Nanobody recognition of a helical face on a bAvd-like protein

The surface covered by this nanobody was a largely hydrophobic face formed by the helices of a bAvd-like domain-containing protein from the Parcubacteria group. Aromatic and aliphatic side chains made up most of it, with a few polar and charged residues among them.

Target sequence: MYNDFPKAHRYTLGGKIEDYFLGLLENIFISIYLPPETKIPRLITAISKLDGIKFFLQIAWENKCIPNEKYATLSENLNEIGRMLGGWKKGLENKEKKTPVEVHVDNEESIR

Starting nanobody sequence: QVQLQESGGGLVQAGGSLRLSCAASGFTSSISIEGWYRQAPGKEREFVAWIFGRLITTYADSVKGRFTISRDNAKNTVYLQMNSLKPEDTAVYYCARLNYSDGDFEAYWGQGTQVTVSS

Structure prediction before any mutation:
């Protein structure tokens, strides 16, 4: 991906995507090993990094730095990670407010 | 049962090359977030490279331009091509994969493969 960029965009836009991707991964790794009560702020940071990747990736696509098929594939994968991070965060929030016995099989979503 | 199996380590002279492989099995996630870490004697395990979706890669500064991470989806295998090896690259290399199940992400690690670079 980095090598697909025109020279003028390669050092700024590609670099931003790489920086945010590393930040996303670091925050996921940290969250894995933190106590549950301290995970949520790190997950919020991870989600913010993910949103940054989506933003810069869209700009790269709009400037013809990446082909449509690559953009579509990456976007689908990033959206799936977003759902996973959101589900992780929501599950932790539910544990703080409810016991597992009170949680419905479908994880009641009305309080979001 | 989930497994990560590394191969390709060994002894090589400075300036040489090695290709590490990490074969994954048993994972159910459709996303592939995989990478390599390394640990030299007496040091903490350190980041080397990550790959997401075969397209987004990131590297530690110490290996940029020398190492290339790639993925073969058909073989469910991640590679680390290591060129221009230096004695300071000597370490046990571990592959890692992030897997999401049961509402949590978990990190899985391979057994490690020794890379030794002689001067």
């Amino acid at each position: 991906m980095y090598n697909d960029f025109p020279k003028a965009h390669r050092y700024t836009l590609g670099g931003k995507i790489e920086d945010y991707f590393l930040g996303l991964l670091e925050n996921i790794f940290i969250s894995i090993y933190l106590p549950p009560e301290t995970k949520i702020p790190r997950l919020i940071t991870a989600i913010s990094k993910l949103d940054g990747i989506k933003f810069f990736l869209q700009i790269a696509w709009e400037n013809k730095c990446i082909p449509n098929e690559k953009y579509a594939t990456l976007s689908e994968n990033l959206n799936e990670i977003g759902r996973m991070l959101g589900g992780w965060k929501k599950g932790l929030e539910n544990k703080e407010k409810k016991t597992p016995v009170e949680v419905h099989v479908d994880n009641e979503e009305s309080i979001r | 049962q989930v497994q990560l199996q590394e191969s390709g380590g060994g002894l090589v002279q400075a300036g040489g090359s090695l290709r590490l492989s990490c074969a994954a099995s048993g994972f159910t996630s459709s996303i592939s977030i995989e990478g390599w870490y390394r640990q030299a004697p007496g040091k903490e395990r350190e980041f080397v490279a990550w790959i997401f979706g075969r397209l987004i890669t990131t590297y530690a500064d110490s290996v940029k331009g020398r190492f290339t991470i790639s993925r073969d989806n058909a073989k469910n295998t991640v590679y680390l091509q290591m060129n221009s090896l230096k004695p300071e690259d000597t370490a046990v290399y571990y592959c890692a994969r992030l897997n999401y199940s049961d509402g949590d992400f978990e990190a899985y690690w391979g057994q490690g493969t020794q890379v030794t670079v002689s001067s």

In the starting model, the nanobody's CDR1 lay against target N77, E80, I81 and M84, while CDR2 covered the region around target F21 and L74. CDR3 reached a patch that included target I28, I32, M84 and W88, and framework residues met target L22 and F29. Numbering is sequential along each chain and follows no antibody scheme.

All structures and binding changes described here were computed, and none was checked by experiment. Each mutant was made from the best nanobody so far, called the current lead, and compared with it.

Mutant 1. D104→E ranked better than the starting design. This CDR3 residue rested against target W88 both as aspartate and as glutamate, which carries the same charge on a side chain one methylene longer. Elsewhere, binder L55 lost its contact with target K70. These contacts did not explain the improvement. The mutant became the current lead.

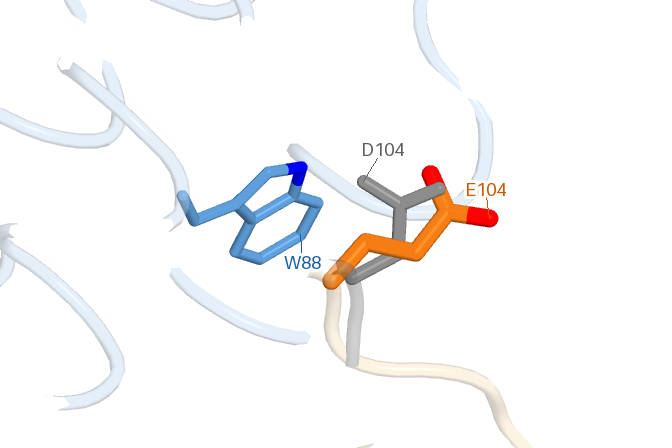
Binder mutation D104→E beside target W88, with the old side chain in gray, the new one in orange and the target residue in blue. Only one of the repeated predictions is pictured each time, with dashes for its possible hydrogen bonds; the text follows the consensus of the predictions, so the two can differ.

Mutant 2. With L55→F/E106→T, predicted binding was essentially unchanged. In CDR2, the leucine had touched target L74, and the larger phenylalanine extended to target K70 and T73 as well. Binder position 106, in CDR3, only grazed target I32 before and after. Covering more of the helix brought no net advantage in this pairing, and neither mutation was kept.

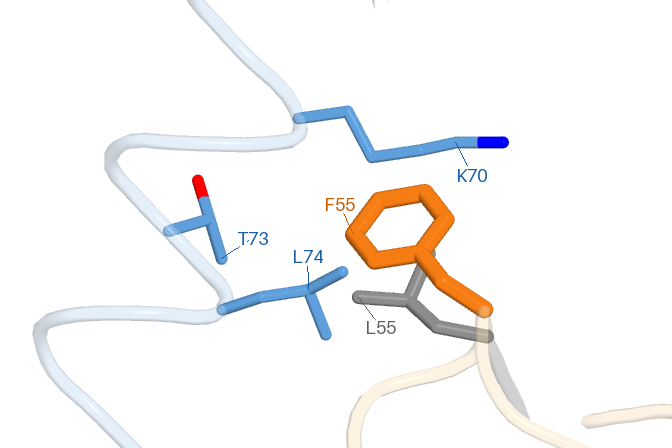
Binder mutation L55→F with target K70, T73 and L74.

Mutant 3. E104→S was predicted to be neutral. Serine stayed against target W88, as glutamate had, despite being short and uncharged. This suggested that neither a long side chain nor a negative charge was required here. The current lead retained E104.

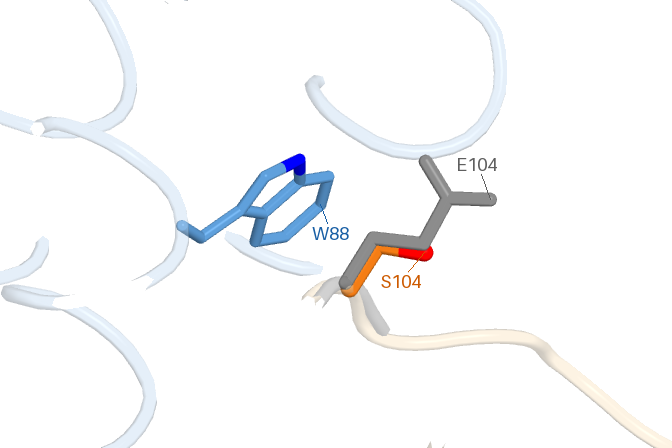
Binder mutation E104→S next to target W88.

Mutant 4. I56→L/E106→K was superior by the score. In CDR2, leucine lay against target F21 and L74 just as isoleucine had, while the lysine in CDR3, like the glutamate before it, only brushed target I32. A differently branched side chain may have fitted the hydrophobic patch better, or the charge reversal may have helped at longer range, but the contacts did not settle the matter and neither mutation was tested alone. Both passed into the current lead.

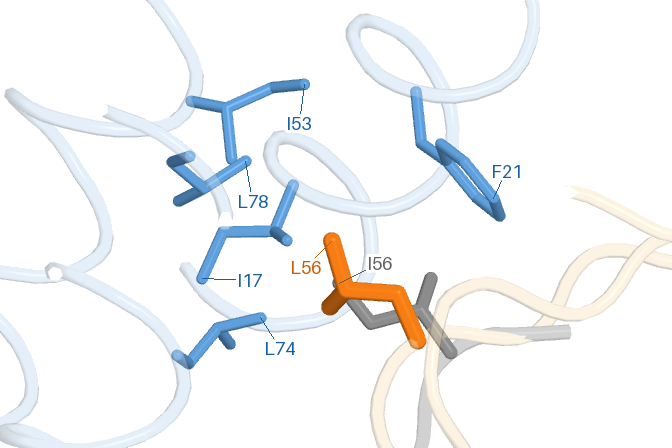
Binder mutation I56→L among target I17, F21, I53, L74 and L78.

Mutant 5. G103→A ranked about level with the current lead. The added methyl group left this CDR3 position at the fringe of the interface, in marginal contact with target W88. A hydrogen bond appeared elsewhere, between the backbone of binder Y59 and target E18, without evident benefit. Glycine was retained.

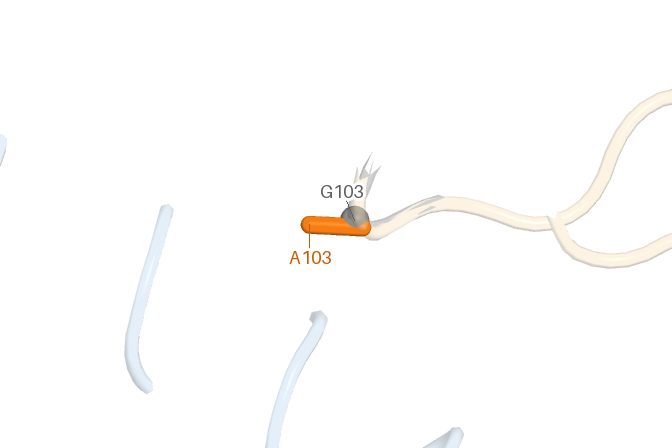
Binder mutation G103→A, with no target residue near enough to be drawn.

Mutant 6. F105→W reduced predicted binding. The CDR3 phenylalanine had sat among target I28, I32, M84, L85 and W88. Tryptophan kept these neighbors and also reached target I81, while binder Y100 lost its hydrogen bond to the backbone of target M84. The larger indole may have crowded a site that a phenyl ring already filled well, disturbing the adjoining loop. The mutation was discarded.

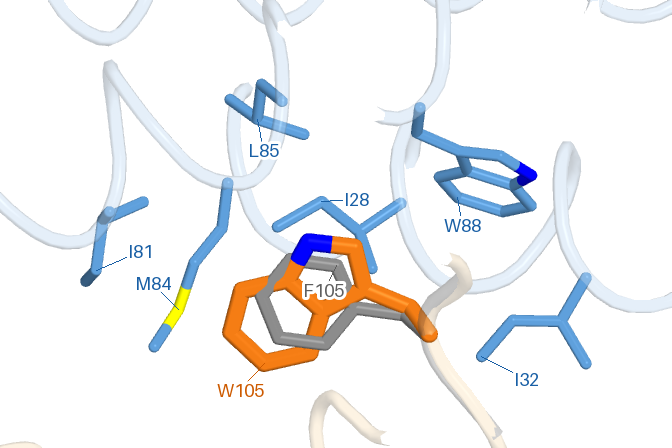
Binder mutation F105→W amid target I28, I32, I81, M84, L85 and W88.

Mutant 7. For F52→I, the prediction was no appreciable change in binding. The CDR2 ring had spanned target F21, L74, N77, L78 and I81, of which isoleucine retained only F21 and I81. Binder I33, W50 and T58 also parted from target L25, F21 and L22, respectively, while binder S30 gained a hydrogen bond to target E80. The broad reach of the ring was apparently dispensable, but the current lead stayed as it was.

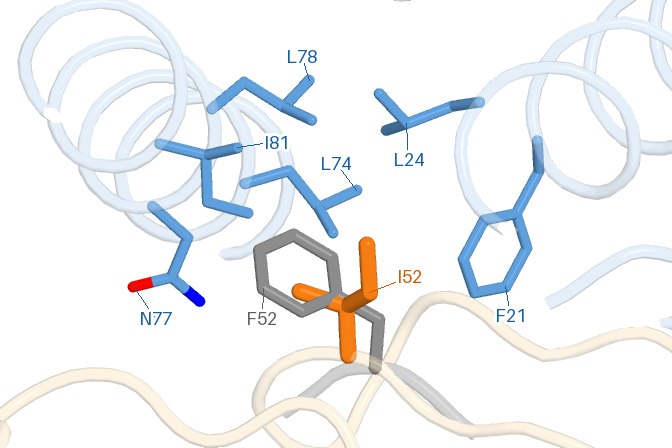
Binder mutation F52→I with target F21, L24, L74, N77, L78 and I81.

Mutant 8. The F105→M mutant was expected to be a weaker binder. Methionine held on to target I28, I32 and W88 but no longer met target M84 or L85. Binder F52 also left target L74, and the hydrogen bond from binder Y100 to the target M84 backbone disappeared. Taken with the tryptophan result, this suggested that the site favored the size and flat shape of phenylalanine over hydrophobicity alone. F105 was kept.

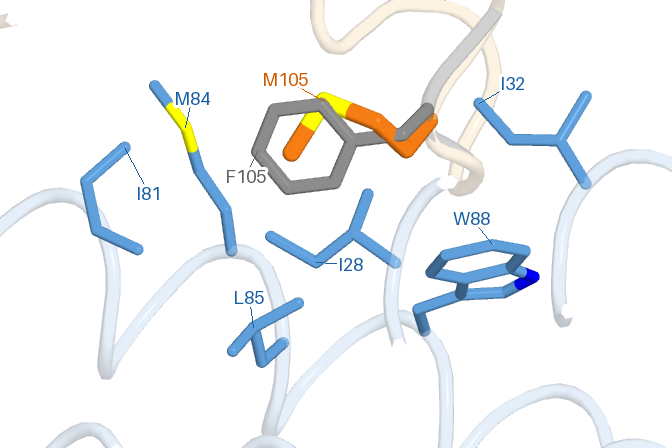
Binder mutation F105→M surrounded by target I28, I32, I81, M84, L85 and W88.

Mutant 9. Y100→I ranked far worse. The CDR3 tyrosine had leaned on target M84 and formed hydrogen bonds to the backbone of target M84 and W88. Isoleucine still touched M84 but offered neither a ring nor a hydroxyl, and binder I31 lost its own contact with that methionine. A short, β-branched side chain probably covered this stretch of helix poorly, although this mutant alone could not separate the role of the ring from that of the hydroxyl. It was not carried forward.

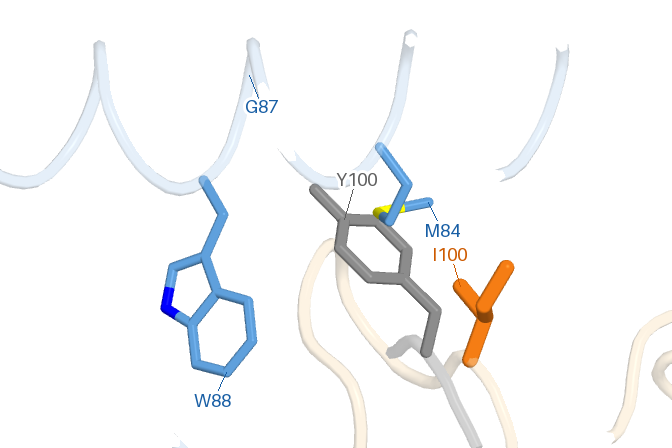
Binder mutation Y100→I near target M84, G87 and W88.

Mutant 10. Predicted binding improved with F52→L. Leucine kept the contacts with target F21 and I81 and gave up those with target L74, N77 and L78. Nearby, binder L56 reached target I17, and binder T58 gained a hydrogen bond to the backbone of target E18. Isoleucine at position 52 had touched the same residues without benefit, so leucine's advantage may have come from how its shape let the rest of CDR2 settle. This mutant became the current lead.

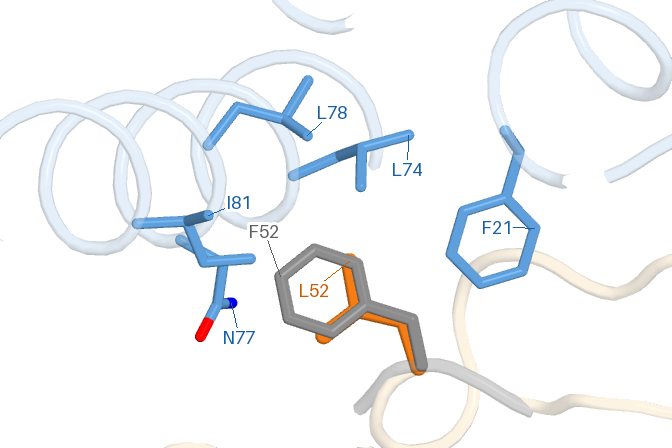
Binder mutation F52→L facing target F21, L74, N77, L78 and I81.

Mutant 11. S30→P made little difference to the ranking. In the current lead this CDR1 serine only skimmed target E80, and proline made no persistent contact with the target. The position seemed peripheral enough to tolerate both the loss of a hydroxyl and a more constrained backbone. Serine remained.

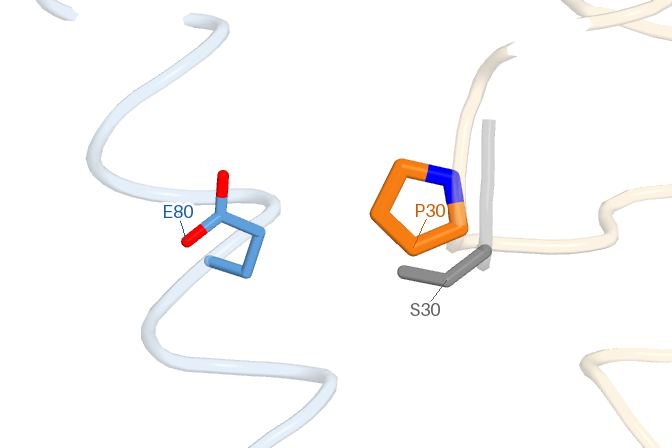
Binder mutation S30→P near target E80.

Mutant 12. The pair Y100→F/A107→L was predicted to be neutral. Phenylalanine stayed on target M84 without the tyrosine's backbone hydrogen bond. Further along CDR3, alanine had made only glancing contact with target F29, I32 and Y33, whereas leucine pressed against F29 and Y33. At the same time, binder W50 and L98 lost contact with target F29, and binder W109 lost its hydrogen bond to target Y33. New contacts seemed merely to replace existing ones, and the pair was set aside.

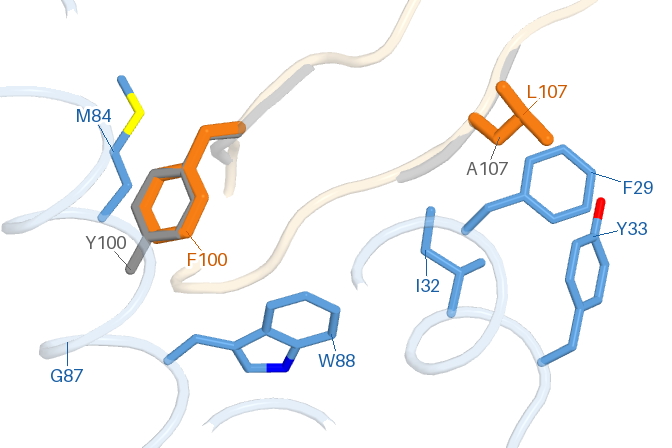
Binder mutations Y100→F/A107→L with target F29, I32, Y33, M84, G87 and W88.

Mutant 13. L56→F was inferior by the score. The ring preserved leucine's contacts with target I17, F21 and L74 and extended to target I53, and binder S30 gained a hydrogen bond to target E80. However, binder W50 separated from target F21, and binder T58 lost its hydrogen bond to the target E18 backbone. The extra bulk may have been accommodated at the expense of its CDR2 neighbors. The current lead kept L56.

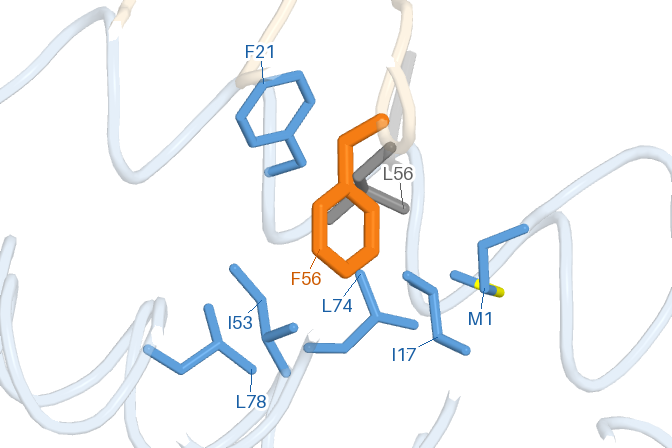
Binder mutation L56→F among target residues including I17, F21, I53 and L74.

Mutant 14. Y100→F/E104→D left predicted binding about where it was. Phenylalanine again lay on target M84 without a hydrogen bond, and aspartate took glutamate's place against target W88. Restoring the starting residue at binder position 104 carried no clear cost in this combination, so the earlier advantage of glutamate may have depended on the surrounding sequence. Neither mutation was adopted.

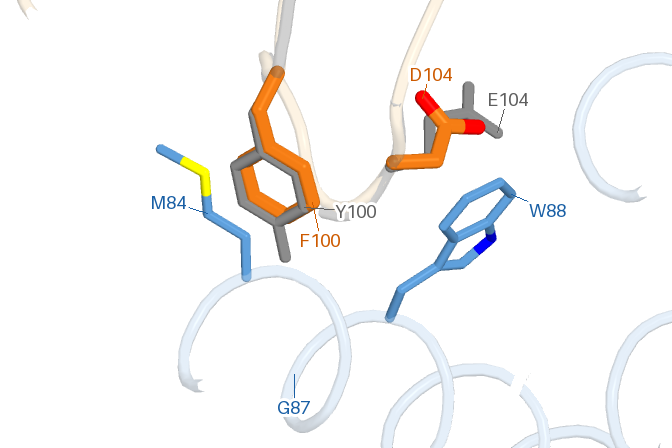
Binder mutations Y100→F/E104→D beside target M84, G87 and W88.

Mutant 15. A107→V was comparable to the current lead by the score. Valine turned alanine's faint contacts with target F29, I32 and Y33 into closer ones. Binder Y37 met target F29 while binder L98 withdrew from it, and binder Y100 gained a hydrogen bond to the backbone of target W88. As in the mutant with leucine here, packing around F29 appeared to be redistributed without net gain. Alanine stayed.

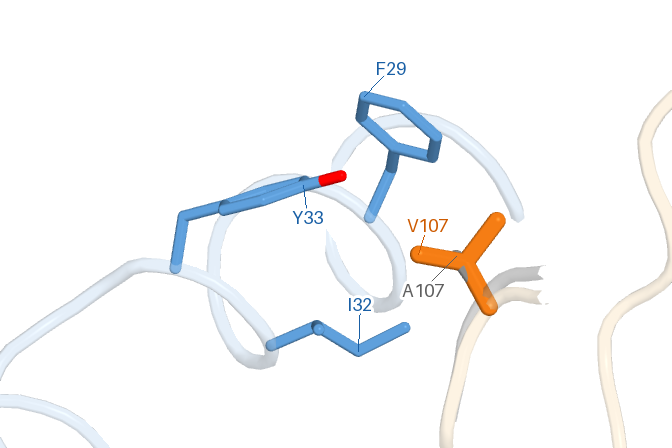
Binder mutation A107→V against target F29, I32 and Y33.

Mutant 16. T58→W was predicted to be deleterious. This CDR2 threonine had fitted against target E18, F21 and L22 while hydrogen bonding to the E18 backbone. Tryptophan touched only E18 and lacked that bond, and binder L56 lost contact with target I17. A new salt bridge between binder K64 and target E18 did not make up the difference. The indole was probably too large to sit as closely as the small polar residue, and T58 was retained.

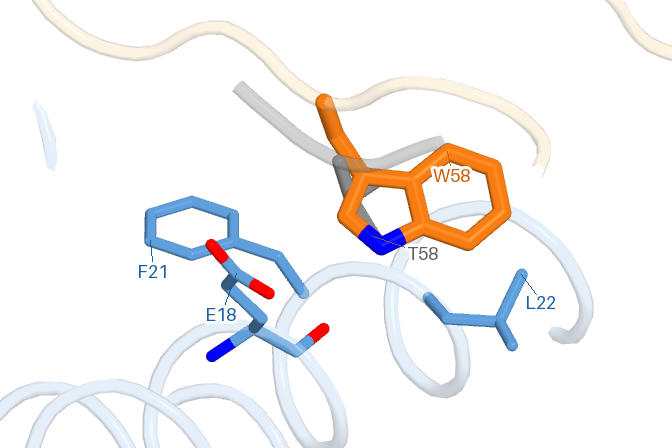
Binder mutation T58→W with target E18, F21 and L22.

Mutant 17. The L55→D/Y100→F mutant was expected to bind about as well as the current lead. Leucine had rested on target T73 and L74, whereas aspartate touched target K70 and L74, with no salt bridge evident despite the neighboring lysine. Phenylalanine kept the contact with target M84 but not the hydrogen bond. Binder L52 gained target N77, while binder I33 and L56 lost target L25 and L74, respectively. Tolerance of a charge suggested that position 55 lay at a partly solvated rim. The current lead was unchanged.

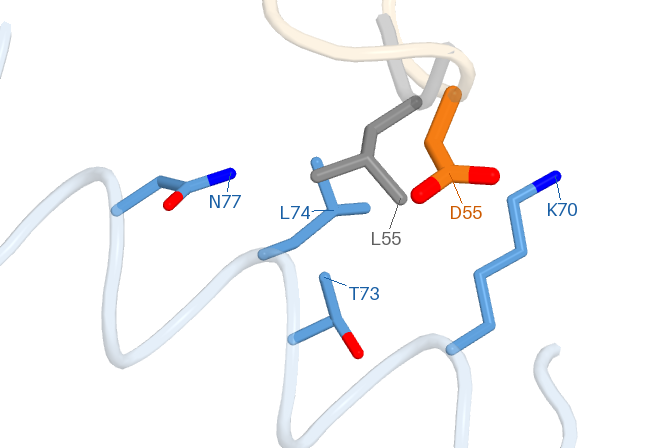
Binder mutation L55→D alongside target K70, T73, L74 and N77.

Mutant 18. Y100→F on its own ranked about the same as the current lead. The ring remained on target M84, and the only contact lost was the hydrogen bond to that residue's backbone. This isolated the hydroxyl and indicated that it contributed little, so the large penalty for isoleucine more likely reflected the loss of the aromatic ring. Tyrosine was left in place.

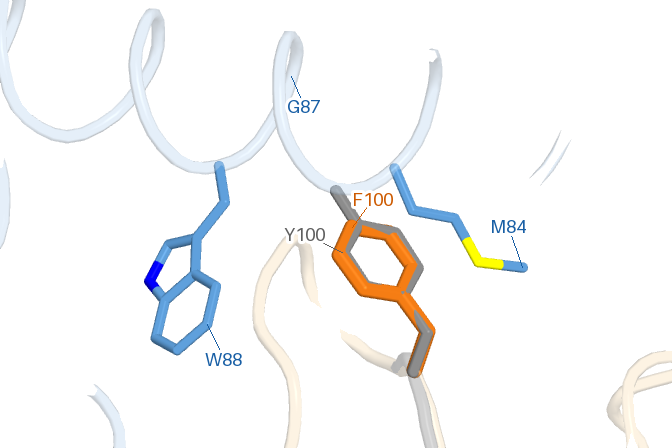
Binder mutation Y100→F next to target M84, G87 and W88.

Mutant 19. Y100→N/A107→W sharply reduced predicted binding. Asparagine still touched target M84 but did not reproduce the backbone hydrogen bond, and tryptophan lay against target F29 and I32, which alanine had scarcely reached. Binder F105 lost target I32, binder L55 lost target T73, and binder T58 lost its hydrogen bond to the target E18 backbone. Removal of the ring at position 100 and crowding of F105 by the tryptophan were both plausible causes, and their effects could not be separated. The pair was rejected.

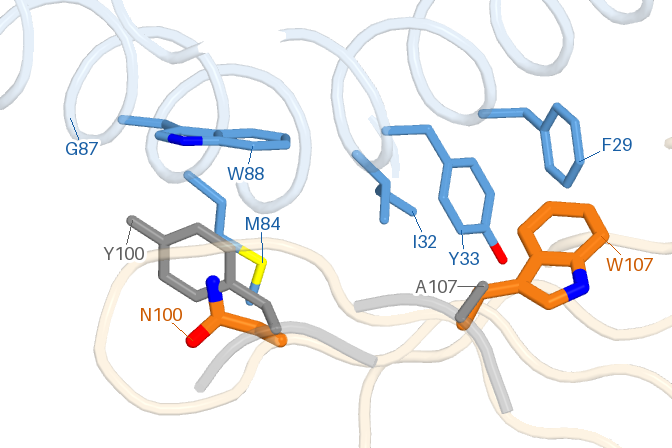
Binder mutations Y100→N/A107→W with target F29, I32, Y33, M84, G87 and W88.

The best design overall was mutant 10, which carried F52→L/I56→L/D104→E/E106→K relative to the starting nanobody. It ranked far better than the start, and its interface was predicted with confidence.

Final nanobody sequence: QVQLQESGGGLVQAGGSLRLSCAASGFTSSISIEGWYRQAPGKEREFVAWILGRLLTTYADSVKGRFTISRDNAKNTVYLQMNSLKPEDTAVYYCARLNYSDGEFKAYWGQGTQVTVSS

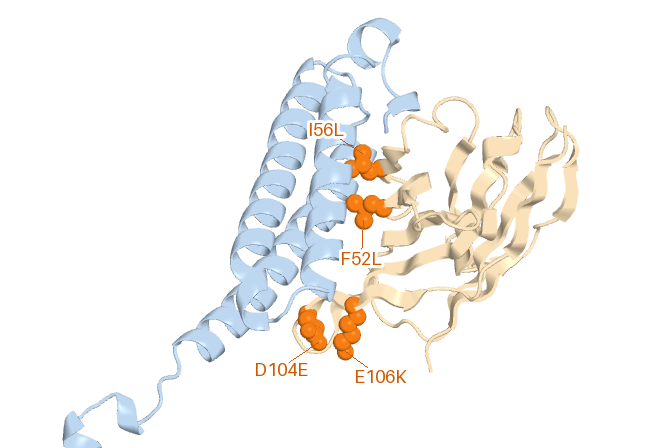
The whole final complex, with the target in pale blue, the binder in pale orange and the side chains that differ from the start as orange spheres.

Against this target, the predictions favored a broad hydrophobic surface with closely matched side chains. In CDR3, binder position 105 was best served by phenylalanine, which bridged target I28 and I32 on one side and M84, L85 and W88 on the other. Binder position 100 appeared to need an aromatic ring over target M84, with tyrosine and phenylalanine about equal. In CDR2, the favored arrangement was leucine at 52 against target F21 and I81, an aliphatic residue such as leucine at 56 against target I17, F21 and L74, and a compact threonine at 58 beside the target E18 backbone. Binder I31, I33, F47, W50, L98 and W109 completed the modelled hydrophobic surface, although their preferences were not tested.

The predictions were more permissive at binder positions 30, 55 and 103, and modest enlargement at 107 gained nothing. Binder E104 and K106 belonged to the best design, but the former could be replaced by serine and the latter was never assessed alone. The changes to avoid were non-aromatic residues at 100, tryptophan or methionine at 105, and large rings at 56 or 58. Reaching more target residues was no reliable guide to improvement, and the predictions tended to favor side chains that fitted their own site while leaving their neighbors well seated.